Interviewer: The target is a D-Ala-D-Ala carboxypeptidase family metallohydrolase from Synergistales: MKNKVNLMQLTPHFNLSEFQCKCCCHVKIWAPLLHHLEALRLFWKNPLVITSGFRCLRHNKKVGGVAHSLHTQGRAVDVVVMKSRQTFFCKLAKKAGFTSIIAYGKRNFVHLALKTERSYRE

The starting nanobody, numbered sequentially along its chain, is: QVQLVESGGGLVQPGGSLRLSCAASGFTSSLYSRRNMGWFRQAPGQGLEAVAAIDSSGSETYYADSVKGRFTISRDNSKNTLYLQMNSLRAEDTAVYYCAALPPRRGRSPDFTTYWGQGTLVTVSS

Folding the sequences together gives this model.
Amino acid sequence: MKNKVNLMQLTPHFNLSEFQCKCCCHVKIWAPLLHHLEALRLFWKNPLVITSGFRCLRHNKKVGGVAHSLHTQGRAVDVVVMKSRQTFFCKLAKKAGFTSIIAYGKRNFVHLALKTERSYRE
Amino acid sequence: QVQLVESGGGLVQPGGSLRLSCAASGFTSSLYSRRNMGWFRQAPGQGLEAVAAIDSSGSETYYADSVKGRFTISRDNSKNTLYLQMNSLRAEDTAVYYCAALPPRRGRSPDFTTYWGQGTLVTVSS
Repeated sequence: MKNKVNLMQLTPHFNLSEFQCKCCCHVKIWAPLLHHLEALRLFWKNPLVITSGFRCLRHNKKVGGVAHSLHTQGRAVDVVVMKSRQTFFCKLAKKAGFTSIIAYGKRNFVHLALKTERSYRE
Repeated sequence: QVQLVESGGGLVQPGGSLRLSCAASGFTSSLYSRRNMGWFRQAPGQGLEAVAAIDSSGSETYYADSVKGRFTISRDNSKNTLYLQMNSLRAEDTAVYYCAALPPRRGRSPDFTTYWGQGTLVTVSS
């Protein structure tokens, strides 16, 4: 499954393919999420490896996501962060403006989300 | 001040056509011509999805699979304008359509901001 329109560089460090649903390759992403991820990328100074971005409803159920998950709304991402670096990463994520930050030390990732803002111009 | 303003939306029957325009202002002509541009859409309650994109020169175009063969993106850099010709419209194309001026590659400009228009509504109703 390929969606070449998602390969266009959308922001300086990200294209949409990094966020597409793993089962269907669709991506529906809330634009402020990308803005905040760019800020975090600059603070972190290392690549952000996205393991989960947008999830279609079928994929969300398959992976055990809750109903109304912010991933199904394009408002959340899971980022690879080694446990030893998670405390520092989460401080930077808060500085970058994420309103939900949940660290999963055993699984070496951090969940980042934006709960309330619309996806059009700020 | 940079602004993008979409126009050309409206109500159309399935199988119909619409042409969207996006007028850019507040860019210098050289700054506009260095940016890749895209059309995005958002159905009610959903996030944005990419519809089509075009590189800064206009030579390379990209389409979502759902619109390939039906939609054509183009640009006129002398008028700072982006276009989307939408043919063979379907009910699932109903959305607010946004144009976006994508950032240049890092190191070509200090301005990394993605600029978004306020959108134009397209309703395809049988």

Designer: All structures and binding effects here come from computation, not measurement.

Interviewer: The first step is T114I in the binder's CDR3. What does it do?

Designer: T114 hydrogen-bonds to the backbone of target L10. With isoleucine, predicted affinity is lower, and the binder has no reliable placement. Losing the hydroxyl probably costs that bond, with nothing in this design making up for it.

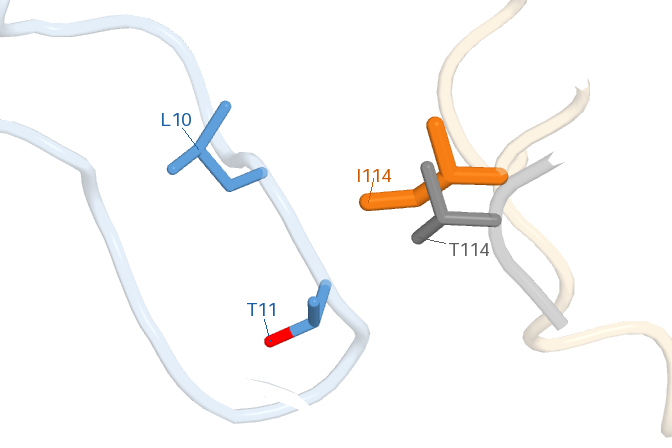
T114I near target L10 and T11, with the old side chain gray, the new one orange and target residues blue. These views use one predicted model apiece and draw its polar contacts as dashes; the text counts only contacts that most of the models share.

Interviewer: Back on the starting design, what about Y62M in CDR2?

Designer: Y62 rests against target K4, V5 and M8. Methionine lowers predicted affinity and leaves the binding mode uncertain. A flexible chain may cover this patch less well than a broad aromatic ring.

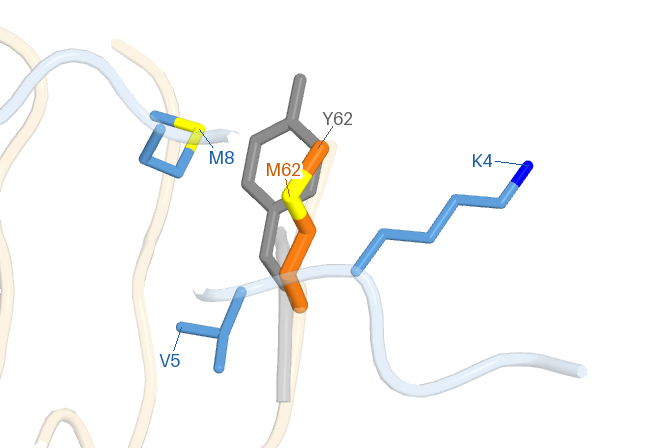
Y62M beside target K4, V5 and M8.

Interviewer: And L31E, M37L and L102F together?

Designer: L31 and M37, in CDR1, have no consistent contact with the target, while L102 in CDR3 lies against target L10. The combination has lower predicted affinity and no clear pose. Phenylalanine might crowd the site, but the three effects can't be separated.

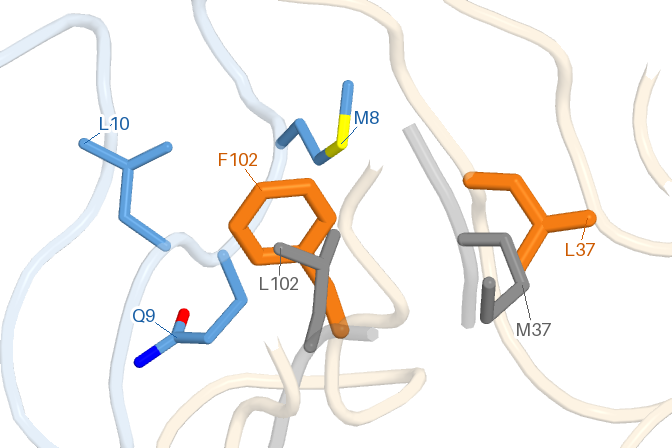
L102F and M37L, shown with target M8, Q9 and L10.

Interviewer: How does P103Q in CDR3 fare?

Designer: The proline sits against target L10, T11 and P12. Predicted affinity drops with glutamine, and the complex is poorly defined. Proline restricts the backbone, so it may hold the loop in shape as well as supplying a compact nonpolar surface.

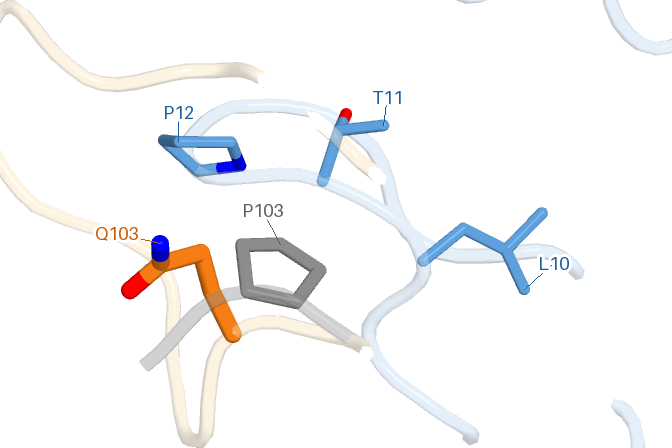
P103Q next to target L10, T11 and P12.

Interviewer: What if that position takes arginine, P103R?

Designer: This replaces the same proline on target L10, T11 and P12. Again predicted affinity is lower than at the start, with no dependable pose. Both a neutral and a charged replacement lose ground, which suggests that the missing ring is the problem.

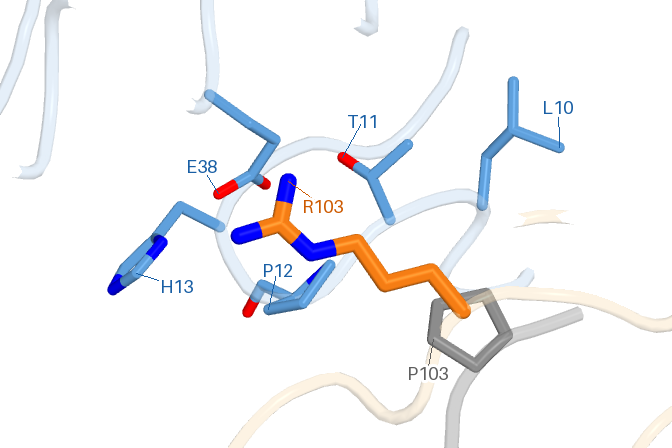
P103R laid onto the earlier design's pose, with target L10, T11, P12, H13 and E38.

Interviewer: What happens with A100L, also in CDR3?

Designer: A100 makes no regular contact with the target. Leucine gives higher predicted affinity, so this becomes the best design so far. L100 just grazes target L10, and binder Q46 gains packing against target K28. The larger hydrophobic side chain may fill spare room and steady the interface, though its direct contact is slight.

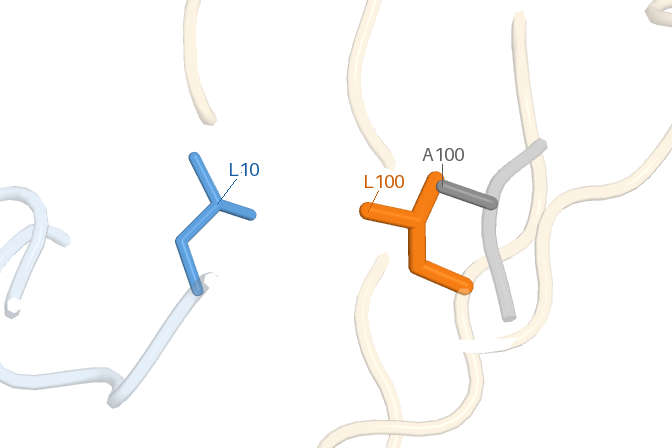
A100L near target L10.

Interviewer: With A100L carried forward, what does Y62G do?

Designer: Here Y62 touches target K4 and V5. Predicted affinity is far lower with glycine, and the binder can't be placed with confidence. Removing the side chain probably uncovers the valine and the hydrocarbon stem of the lysine, and may loosen the binder's backbone.

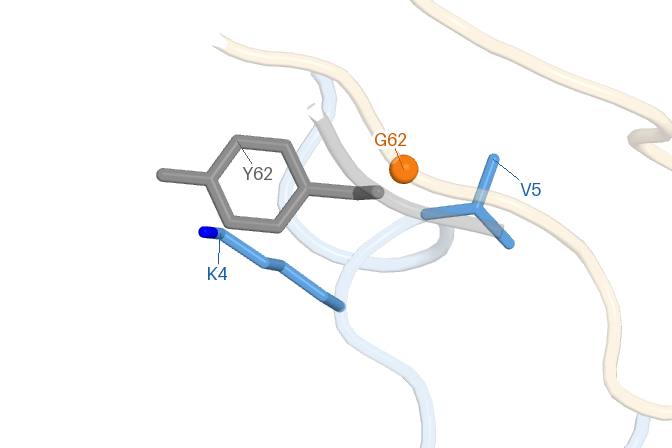
Y62G beside target K4 and V5.

Interviewer: And T114L?

Designer: The threonine still bonds to the backbone of target L10. Leucine leaves predicted affinity far below that of the best design so far, without a settled pose. Its side chain can't hydrogen-bond, and apparently its shape offers no packing to compensate.

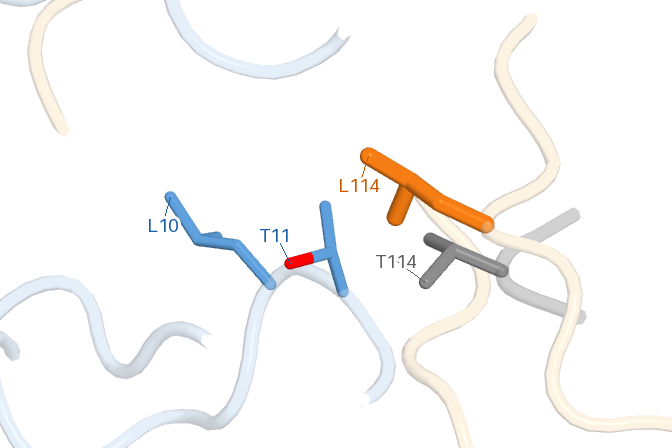
T114L next to target L10 and T11.

Interviewer: What comes of Y62D?

Designer: It swaps the ring lying on target K4 and V5 for a short acid. The result is much lower predicted affinity and an unresolved binding mode. Aspartate could in principle pair with lysine, but this result, alongside those for methionine and glycine, suggests that the patch needs the ring's surface.

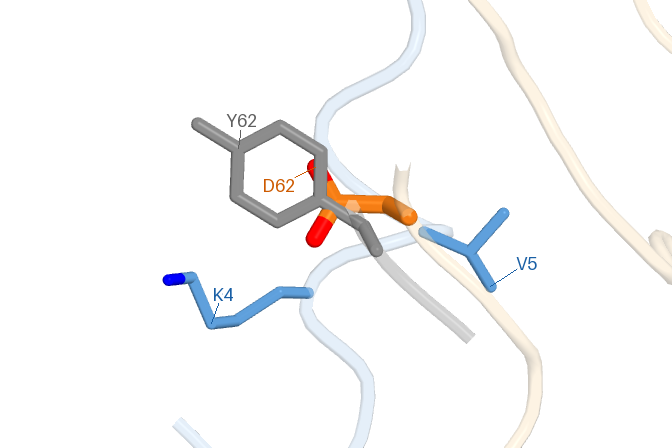
Y62D with target K4 and V5.

Interviewer: How about L102G?

Designer: In the best design so far, L102 contacts target M8 and L10. Glycine lowers predicted affinity sharply, and no trustworthy pose emerges. The likely costs are lost packing and a floppier CDR3.

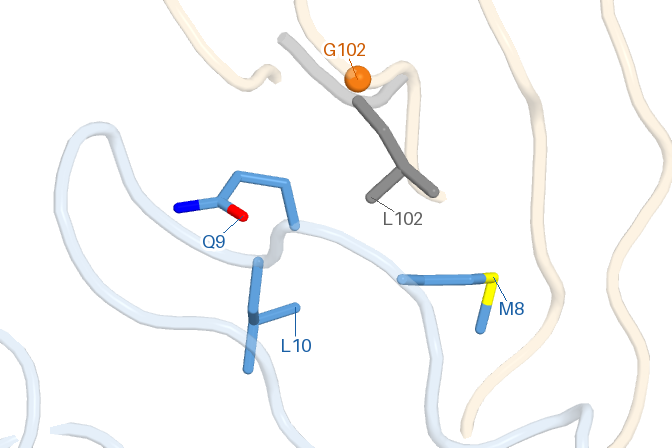
L102G laid onto the earlier design's pose, beside target M8, Q9 and L10.

Interviewer: What does T114I do in the design carrying A100L?

Designer: Once more it replaces the threonine bonded to the backbone of target L10. This time predicted affinity is far higher, and the mutation is kept. The pose shifts, and I114 lies against target Q9 and T11. Binder L48 gains contact with target A31, and binder A50 and L100 with target M8. Packing is lost between binder Q46, A53 and F112 and target K28, M8 and P12, respectively.

Only A100L distinguishes this from the first step, so the benefit depends on it. Together the two may support a new fit. Isoleucine, like threonine, branches close to the backbone, which could explain why it suits this spot when leucine doesn't.

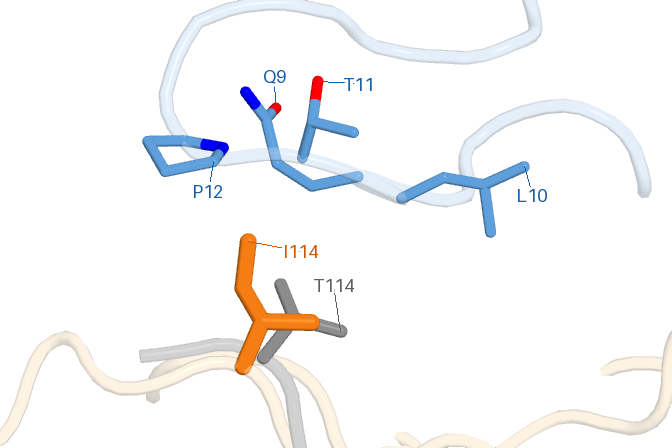
T114I with the old binder laid onto the new pose, near target Q9, L10, T11 and P12.

Interviewer: From there, what is the effect of F112Y in CDR3?

Designer: F112 no longer has a persistent partner on the target. Adding the hydroxyl makes predicted affinity much lower, so phenylalanine stays. Y112 has no persistent partner either, and the contacts don't explain the loss.

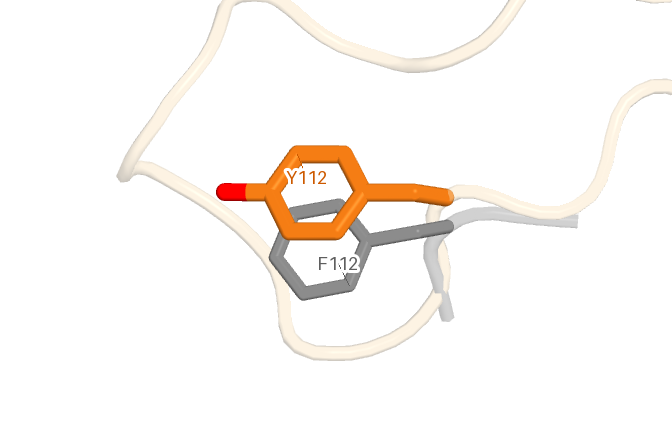
F112Y with the old binder laid onto the new pose and no target residue close enough to draw.

Interviewer: What about combining Y62E, L100E and I114F?

Designer: Y62 covers target K4 and V5, L100 meets target M8 and L10, and I114 touches target Q9 and T11. Predicted affinity falls steeply, and the pose becomes uncertain. Burying glutamate against nonpolar side chains is usually costly, and phenylalanine may be too bulky, but no single mutation can be blamed.

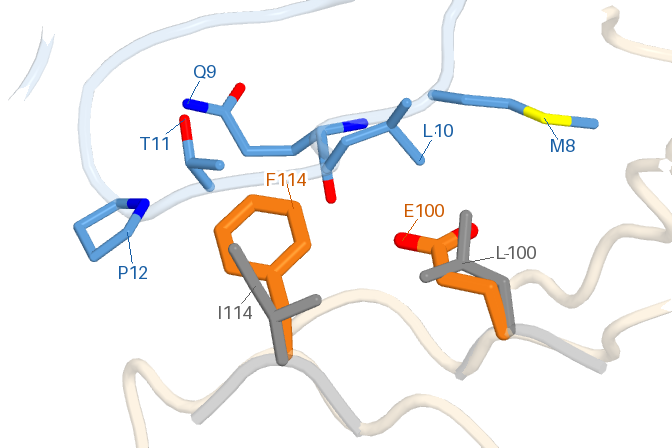
I114F and L100E laid onto the earlier design's pose, with target M8 through P12.

Interviewer: And R35Y, L102N and F112Y in one step?

Designer: R35 in CDR1 and F112 have no stable target contacts, while L102 now rests on target M8 and Q9. Predicted affinity is higher, and all three join the best design so far. N102 keeps both contacts and adds a hydrogen bond to the backbone of target Q9. Binder F40 gains contact with target L16, while binder A50 loses target M8. Neither new tyrosine engages the target consistently, so the amide's bond is a plausible cause, although this step doesn't isolate it.

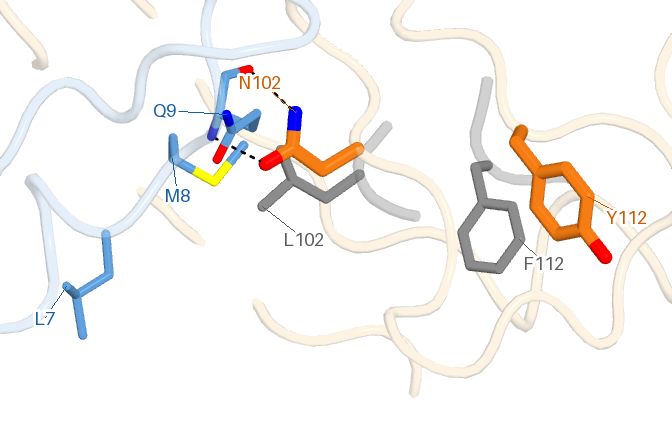
L102N and F112Y, shown with target L7, M8 and Q9.

Interviewer: What happens on restoring alanine with L100A?

Designer: L100 is packed against target M8 at this point. The reversion lowers predicted affinity, so leucine stays. Alanine only brushes M8, supporting the idea that this position needs enough hydrophobic bulk to reach the target.

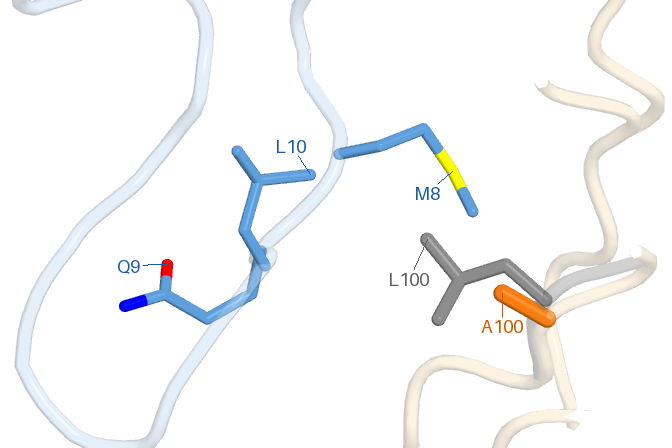
L100A near target M8, Q9 and L10.

Interviewer: How does N36S in CDR1 compare?

Designer: N36 makes only glancing contact with target M8. Predicted affinity is essentially unchanged, and the mutation isn't carried forward. Serine touches M8 just as lightly, so either small polar residue seems acceptable.

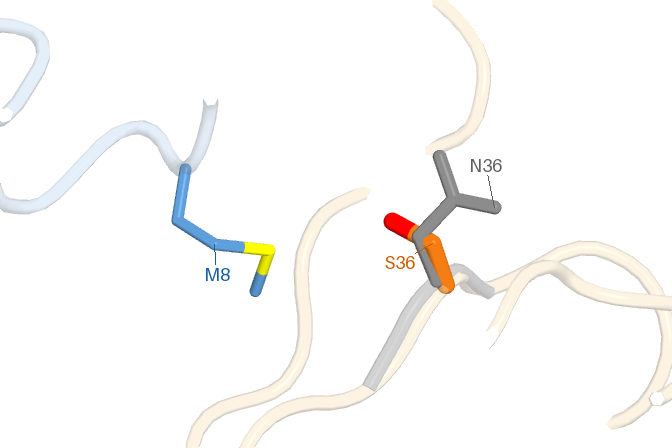
N36S beside target M8.

Interviewer: And returning to leucine with N102L?

Designer: N102 lies against target M8 and Q9 and bonds to the Q9 backbone. With leucine, predicted affinity is far lower. L102 contacts target M8 and L10 but lacks that bond, and binder Q46 loses its hydrogen bond to target K28. This isolates asparagine's value, at least with binder Y35 and Y112 present. Its amide probably anchors the loop in a way leucine can't.

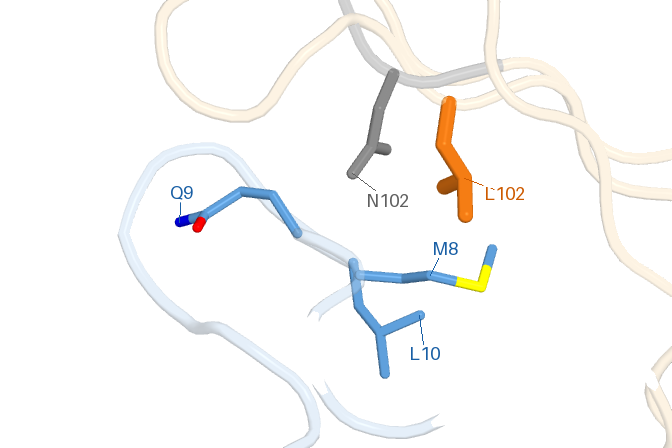
N102L next to target M8, Q9 and L10.

Interviewer: Which design is best overall?

Designer: The one carrying R35Y, A100L, L102N, F112Y and T114I. It has a confidently modelled interface and far higher predicted affinity than the start: QVQLVESGGGLVQPGGSLRLSCAASGFTSSLYSRYNMGWFRQAPGQGLEAVAAIDSSGSETYYADSVKGRFTISRDNSKNTLYLQMNSLRAEDTAVYYCLANPPRRGRSPDYTIYWGQGTLVTVSS

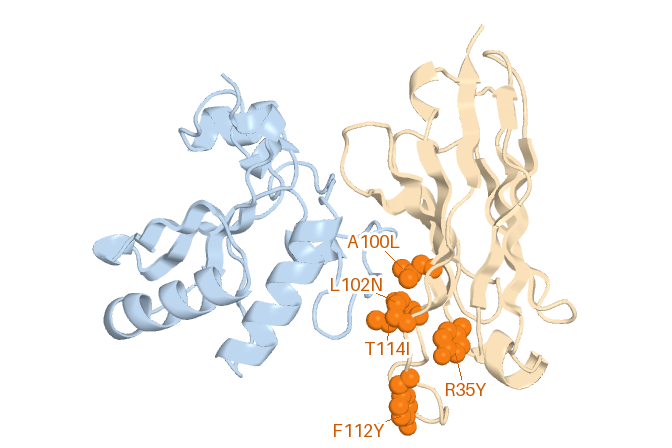
The whole final complex, with the target pale blue, the binder pale orange and side chains that differ from the start as orange spheres.

Interviewer: What does this target want from a binder?

Designer: The predictions favor a mix of packing and backbone hydrogen bonds along the target loop from M8 to T11. That means a sizeable hydrophobic side chain at binder 100 against target M8, a small amide at 102 bonding to the backbone of target Q9, and isoleucine at 114 across target Q9, L10 and T11. The isoleucine helps when leucine is already at 100. The predictions also favor tyrosine at binder 62, over target K4 and V5.

The framework supplies the rest of the modelled interface, though no step varies it. Binder F40 meets target M8, L10 and L16, A50 touches target V5, and W116 both contacts target L10 and bonds to its backbone. Binder L48 pairs backbone to backbone with target I29, Q46 and E49 engage target K28, and D65 bonds to target H26.

The predictions disfavor methionine, glycine or aspartate at binder 62, alanine at 100, glycine or a return to leucine at 102, and leucine at 114. They also argue against replacing binder P103, at least in the starting design, and against making F112Y alone.